Designing a minibinder for a STAS domain-containing protein from Spongiactinospora

Target sequence: MTEHPSDHAPRRMYGGPFLTVRLDHRDTIRSVLAVDGELDVATAPLLVSAMSKVATGGRRHLTVETGGLVFCDVAGARGLLAGQQRLADRGLTMELANVPGTVRRTLDLTGLLNSFRLVPD

Starting binder sequence: DEIDFIEFIRDLLELIYDIIEFLEEIKESVEDPERRSELESAIDRFRDLAENLGDEENRERRVRQVRREFRVAWMIIMEIIEEEEEEE

The two are predicted to dock like this:
């Protein structure tokens, strides 16, 4: 049960004009991906890639912090689902934290709301 | 780097085709002929973009075009749903 000093340092996994993804190893069993910006057909694959990288770490739980999302369409919602499936394939669990009302509406309208564990902050 | 880019394009294509399937399903439930036509046009544009996404020239531009086209299709879906809610 030894922790690396650098495991607690936040790091940016992707930073572009439309989406920023940052990784924070919350503790020895949970990672947090903070996602800011627009999640759509062009940016969703970048988030899926980031989730796949977390899945090869040592942690068993991923929280996707969505409070910074200002846009999410059906492509974004399906990207989240695809990423969740990749995590599940490796035995990890995922939850969405602080889902904004507009994102929650997209999940509802696309029939995907019940596919995710939604938690407050 | 080249492998990461190929995986990104593959993921993007898979996602685009998933979206097309979803839009086809929505189109079948839409009764307004004008809205159905708008969805058909958006689907056709997505198919064309997907078929040409593998071209190496202007790849970033094509991805941006797909982004814009899907945003238009999504706005149409939201308008349809809002219209149905208001009619009830």
């Amino acid at each position: 049960m030894t922790e690396h000093p650098s495991d607690h340092a936040p790091r940016r996994m992707y930073g572009g004009p439309f989406l920023t993804v940052r990784l924070d190893h919350r503790d020895t069993i949970r990672s947090v991906l903070a996602v800011d910006g627009e999640l759509d057909v062009a940016t969703a694959p970048l988030l899926v890639s980031a989730m796949s990288k977390v899945a090869t770490g040592g942690r068993r739980h991923l929280t996707v912090e969505t409070g910074g999302l200002v846009f999410c369409d059906v492509a974004g919602a399906r990207g989240l689902l695809a990423g969740q499936q990749r995590l599940a394939d490796r035995g990890l669990t995922m939850e969405l934290a602080n889902v904004p009302g507009t994102v929650r509406r997209t999940l509802d309208l696309t029939g995907l709301l019940n596919s995710f564990r939604l938690v407050p902050d | 780097d080249e492998i990461d880019f190929i995986e990104f394009i593959r993921d993007l294509l898979e996602l685009i085709y998933d979206i097309i399937e979803f839009l086809e399903e929505i189109k079948e439930s839409v009764e307004d002929p004008e809205r159905r036509s708008e969805l058909e046009s958006a689907i056709d544009r997505f198919r064309d973009l997907a078929e040409n996404l593998g071209d190496e020239e202007n790849r970033e531009r094509r991805v941006r075009q797909v982004r814009r086209e899907f945003r238009v299709a999504w706005m149409i879906i939201m308008e349809i749903i809002e219209e149905e809610e208001e009619e009830e």

Every structure and outcome here is a computer prediction, with nothing measured in a lab.

1. The first candidate swaps E14->Y and W74->H in the binder. E14 has no steady target contact, while W74 rests against target F71, D73, V74 and T106. Is this variant predicted to bind more strongly? No, it appears comparable, so the starting design stays. The binder shifts, Y14 meets target A82, and H74 hydrogen-bonds to the backbone of target V74 while letting go of F71 and T106. The new contacts may offset the loss of tryptophan's broad ring.

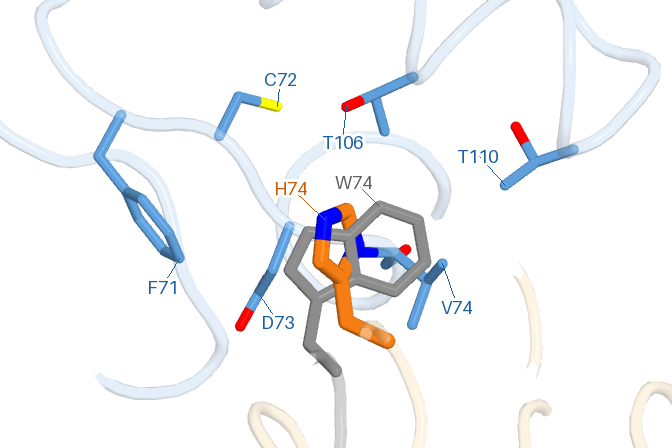
W74->H near target F71, D73, V74 and T106, with the old side chain gray, the new one orange and target residues blue. Dashes in these pictures mark polar contacts in a single prediction; the text goes by what most predictions agree on, which may be fewer bonds.

2. Next come R71->V and W74->M. Binder R71 forms salt bridges with target E38 and D40 and leans on F71, which binder W74 also touches. Do these swaps damage predicted binding? They do, severely, and the binder can no longer be placed with confidence. Valine cannot pair with acids and methionine lacks a flat ring, so either loss could be responsible.

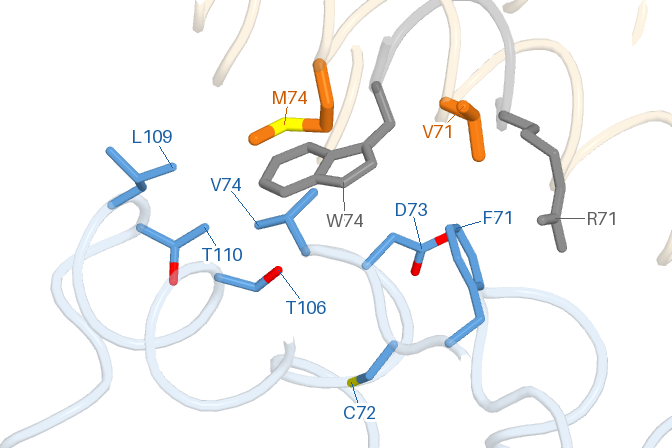
W74->M and R71->V, shown with target F71, D73, V74 and T106.

3. This candidate combines L15->I, E28->A and R67->S. L15 lies against target A75 and R78, and E28 has no steady partner. R67 bridges to target E38 and D40 and touches F18 and A42. Does the variant represent a predicted improvement? No, a regression, with no reliable bound structure. Serine lacks arginine's reach and charge, a plausible cause, though the reshaped side chain at binder position 15 may also matter.

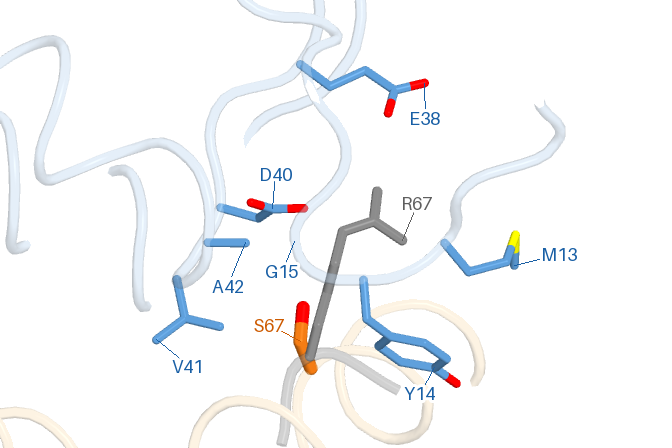
R67->S beside target E38, D40, V41 and A42.

4. Consider D11->Q and F70->I. D11 forms a salt bridge with target R86, and F70 covers target V41 and A75. True or false: the variant is predicted to bind less tightly than the best design so far? False; binding is roughly equal, and the swaps are not kept. Q11 has no steady contact, I70 touches target D73, and binder L15 now reaches target V41. Neither that salt bridge nor an aromatic ring at binder position 70 seems essential.

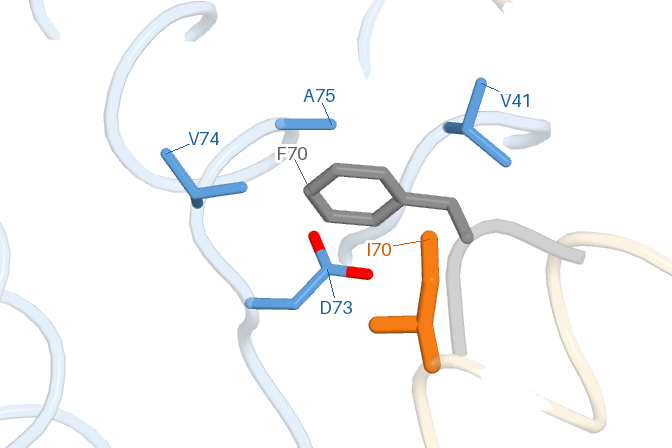
F70->I among target V41, D73, V74 and A75.

5. The swaps are F8->Q, R67->K and R71->I. F8 sits on target P45, and both arginines pair with target E38 and D40. How is predicted binding affected? Very negatively, leaving the binder's position uncertain. Lysine keeps the charge but offers fewer hydrogen bonds than arginine, isoleucine has no charge, and glutamine is a more polar cover for proline. Any of these could contribute.

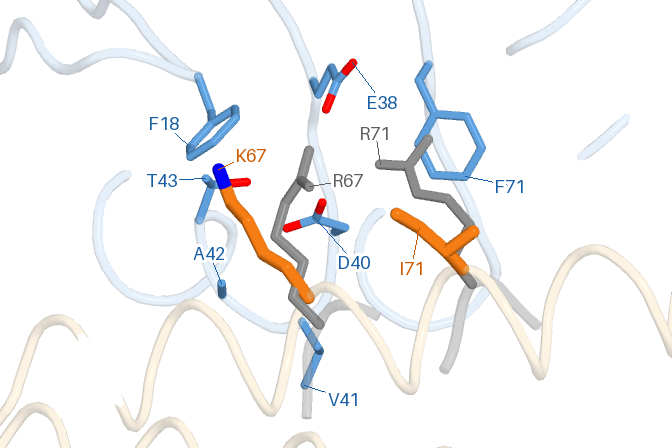
R67->K and R71->I near target F18, E38, D40 and F71, with the variant laid onto the earlier design's pose.

6. Here F22->K accompanies R71->M. F22 has no steady target contact, whereas R71 engages target E38, D40 and F71. Is the pair a good idea or a bad idea for predicted binding? A bad idea; it drops sharply, and no dependable complex emerges. Methionine preserves much of arginine's length without its charge, which points toward the lost salt bridges, although K22 cannot be cleared of blame.

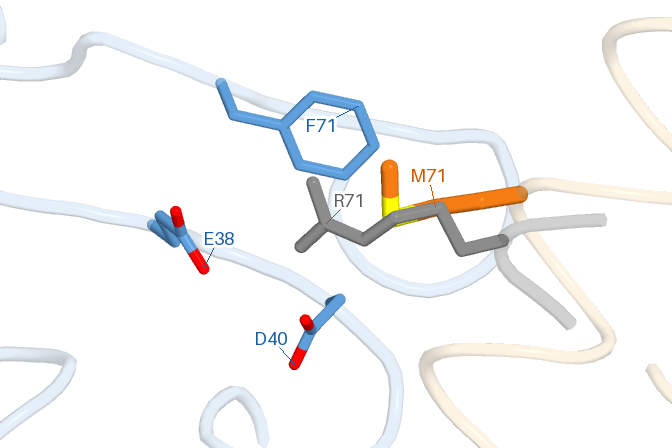
R71->M next to target E38, D40 and F71.

7. Now take F70->Y and R71->F. Binder F70 contacts target V41 and A75, and binder R71 pairs with target E38 and D40. Is the variant predicted to bind more strongly? No, it appears to bind far more weakly, with no trustworthy placement. Tyrosine's hydroxyl may fit poorly, but the repeated theme is a large loss whenever a nonpolar residue replaces R71. That suggests the target's acids need a positive partner.

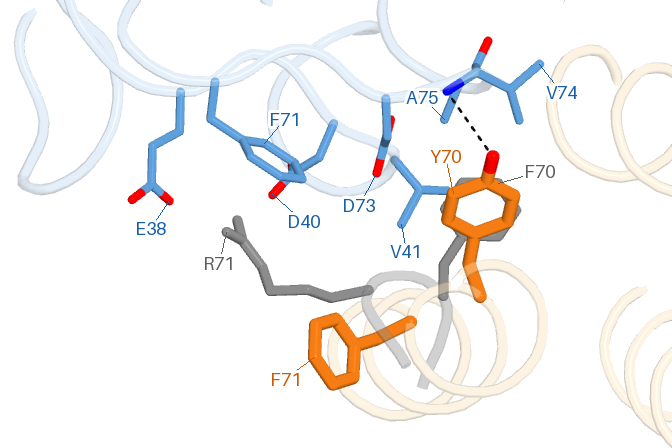
F70->Y and R71->F, shown with target E38, D40, V41, F71 and A75.

8. This candidate makes F8->I and L15->V in the binder's first helix. F8 touches target P45, and L15 touches target A75 and R78. Do the swaps damage predicted binding? They do; binding suffers, and the bound arrangement is unclear. Both replacements remain hydrophobic but are smaller and branch near the backbone, so they may reach the target less well or weaken the helix.

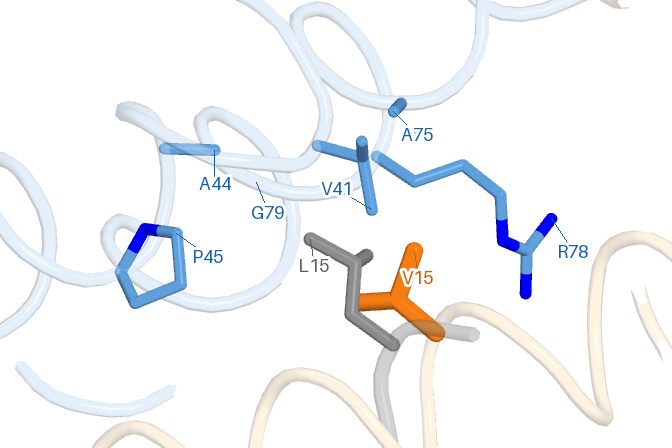
L15->V near target V41, P45, A75 and R78, with the variant laid onto the earlier design's pose.

9. The next set is L12->V, R62->I and R67->S. L12 rests on target V41, R62 has no steady contact, and R67 engages target F18, E38, D40 and A42. Is this a predicted improvement? No, a step backward, without a convincing docked structure. Both candidates containing S67 fall back, consistent with a need for arginine there, though shortening L12 could also loosen the fit.

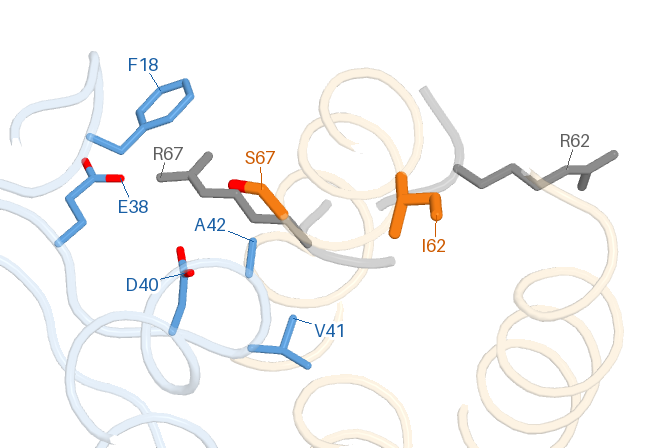
R67->S and R62->I, shown with target F18, E38, D40 and A42, with the variant laid onto the earlier design's pose.

10. W74->H is now paired with I81->K. W74 lies against target F71, D73, V74 and T106, and I81 against target L109. True or false: this variant is predicted to bind less tightly than the best design so far? False; it binds much more tightly in the prediction, and both swaps carry forward. H74 touches target D73 and T106 and hydrogen-bonds to the V74 backbone. K81 still contacts target L109, presumably through its hydrocarbon stem. The binder shifts, bringing its F22 onto target R78 and adding salt bridges from its E14 and R71 to target R86 and D73, respectively, while its R67 releases target E38. Since H74 brought no gain alongside Y14, the benefit may depend on K81 or on the combination.

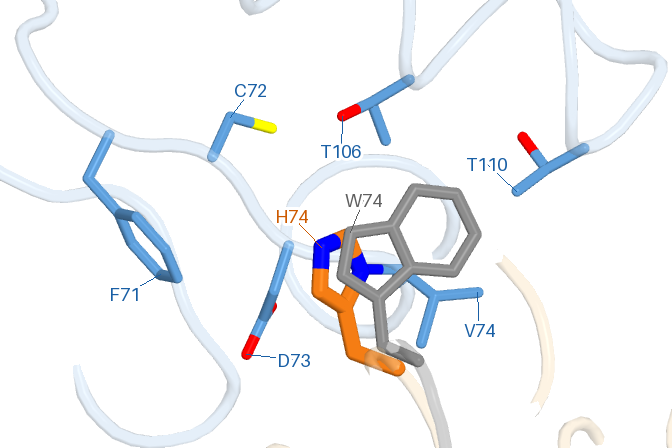
W74->H among target F71, D73, V74 and T106.

11. The updated design receives D1->E, E60->D and H74->Y. D1 has no steady contact, E60 grazes target M13, and H74 touches target D73 and T106 while bonding to the V74 backbone. What happens to predicted binding? It falls steeply. The binder shifts, E1 makes a backbone hydrogen bond with target K53, and D60 loses touch. Y74 contacts target F71 and D73 but lacks histidine's hydrogen bond, and binder R71 parts from target D73. The longer ring probably suits this site less well, though it is not tested alone.

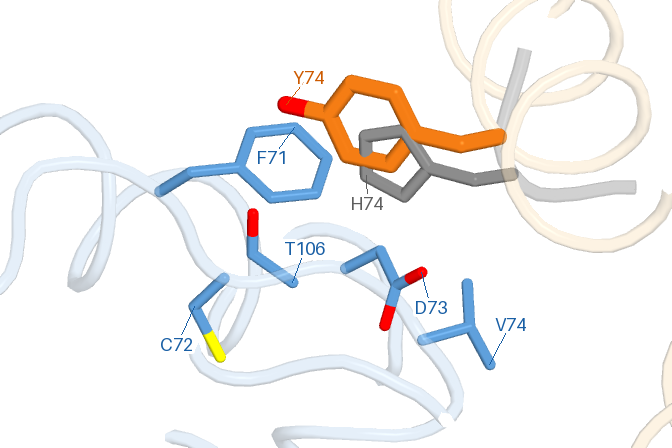
H74->Y beside target F71, D73, V74 and T106.

12. Take L15->M, M78->W and E82->R. L15 brushes target V41, A75, R78 and G79. M78 lies on target T106 and L109, and E82 also touches that leucine. Are these swaps good or bad for predicted affinity? Bad; it drops. M15 settles against target V41 and A75, W78 trades target T106 for R105, and R82 has no steady contact. Tryptophan may be too bulky here, and the new arginine may be unwelcome near target R105.

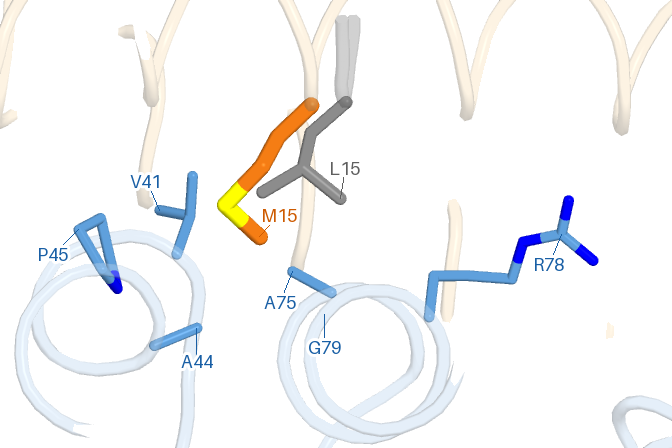
L15->M near target V41, A75, R78 and G79.

13. This candidate has F22->L and M78->L. F22 now contacts target V74, R78 and T110, and M78 contacts target T106 and L109. Is stronger binding predicted? No, it appears weaker. L22 only skims target V74 and T110, L78 keeps just target L109, and the salt bridges to target R86 and D73 disappear. Leucine likely lacks the breadth of phenylalanine and the flexible reach of methionine.

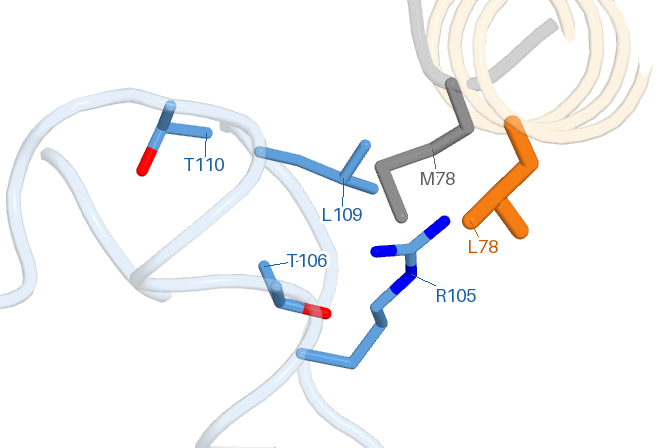
M78->L facing target R105, T106, L109 and T110.

14. The swaps are L15->T, E60->R and I77->V. L15 lightly touches target V41, A75, R78 and G79, E60 grazes target M13, and I77 rests on target V74. Do they harm predicted binding? They do. T15 contacts target V41, but R60 and V77 have no steady partners, and the bridges to target R86 and D73 are lost. Shorter side chains at binder positions 15 and 77 may leave the hydrophobic surface less well covered.

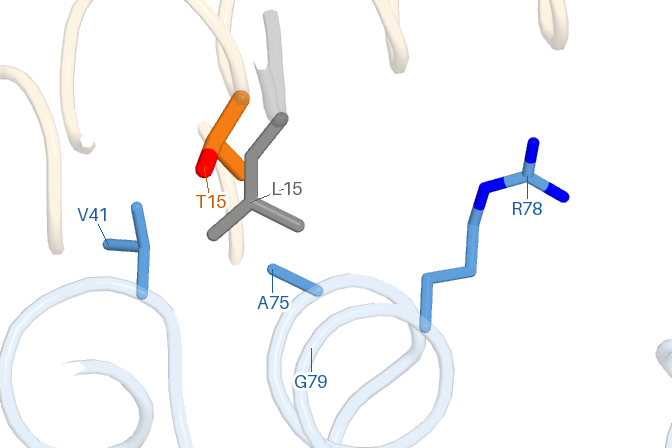
L15->T near target V41, A75, R78 and G79.

15. Consider I19->T, V66->T and F70->H. I19 touches target V74, V66 touches target V41, and F70 spans target V41 and A75. Does this variant represent a predicted improvement? Yes, a large one, and all three swaps carry forward. T66 and H70 keep their predecessors' partners, while T19 just grazes target A75. Binder F8 gains target A42, binder L15 gains target P45, and binder R67 recovers its bridge to target E38. Smaller residues at 19 and 70 may let the helices settle better, but the contacts do not single out a cause.

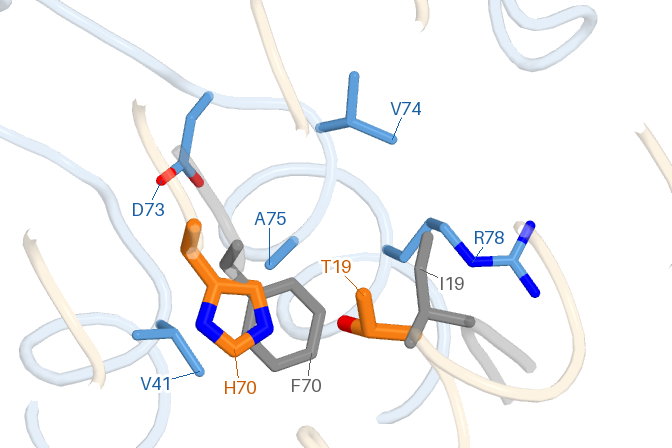
F70->H and I19->T, shown with target V41, V74 and A75.

16. This candidate combines D11->E, F22->Y and I77->L. D11 now touches target P45, F22 contacts target V74 and R78, and I77 rests on target V74. True or false: it is predicted to bind less tightly than the best design so far? True, by a wide margin. E11 adds a salt bridge to target R86, and Y22 hydrogen-bonds to the backbone of target L109 and G111. However, Y22 leaves target V74, L77 only brushes it, and binder R67 loses target F18 and A42. The new polar bonds may come at the expense of close packing.

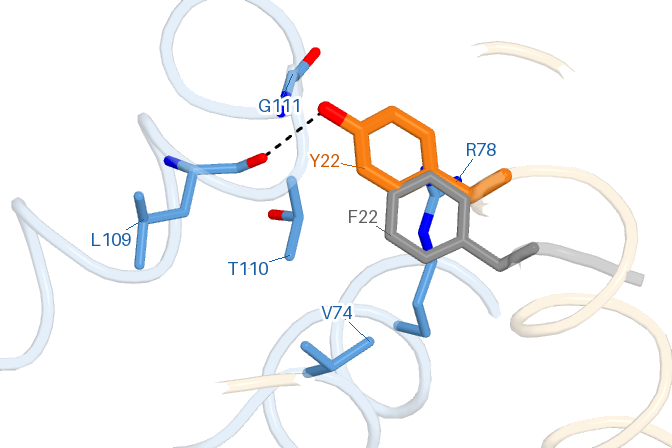
F22->Y among target V74, R78, L109, T110 and G111.

The best design overall is candidate 15, which carries I19->T, V66->T, F70->H, W74->H and I81->K. It is predicted to bind far better than the start, with a confidently modelled interface.

Final binder sequence: DEIDFIEFIRDLLELIYDTIEFLEEIKESVEDPERRSELESAIDRFRDLAENLGDEENRERRVRQTRREHRVAHMIIMEIKEEEEEEE

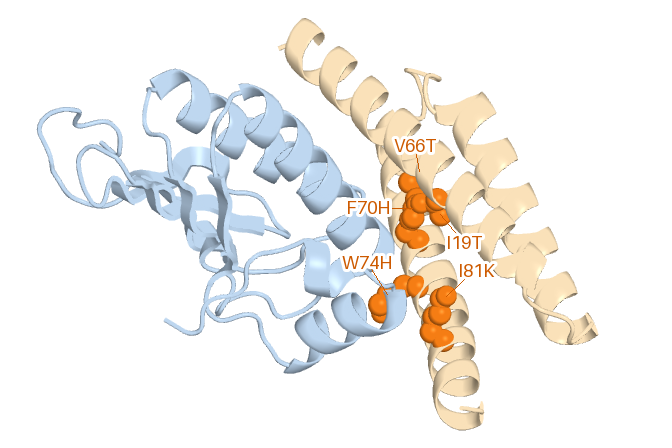
The whole final complex, with the target pale blue, the binder pale orange and side chains that differ from the start as orange spheres.

The predictions favor arginines at binder positions 67 and 71, facing target E38 and D40. They favor hydrophobic cover from binder F8, L12 and L15 over the target's V41 to L46 stretch, and from binder F22 and I77 around target V74. Compact histidines suit binder position 70, over target V41 and A75, and position 74, where the ring can bond to the target V74 backbone. Binder M78, K81 and E82 lay long side chains against target L109, while binder D18 and E85 pair with target R78 and R105, respectively.

Since every swap comes with others, the preferences at single positions remain inferences. The predictions argue most consistently against replacing either interface arginine or L15, and more tentatively against replacing F22, I77 or M78, or putting tyrosine at binder position 74. Extra polar bonds appear to be a poor trade when they cost packing against target V74.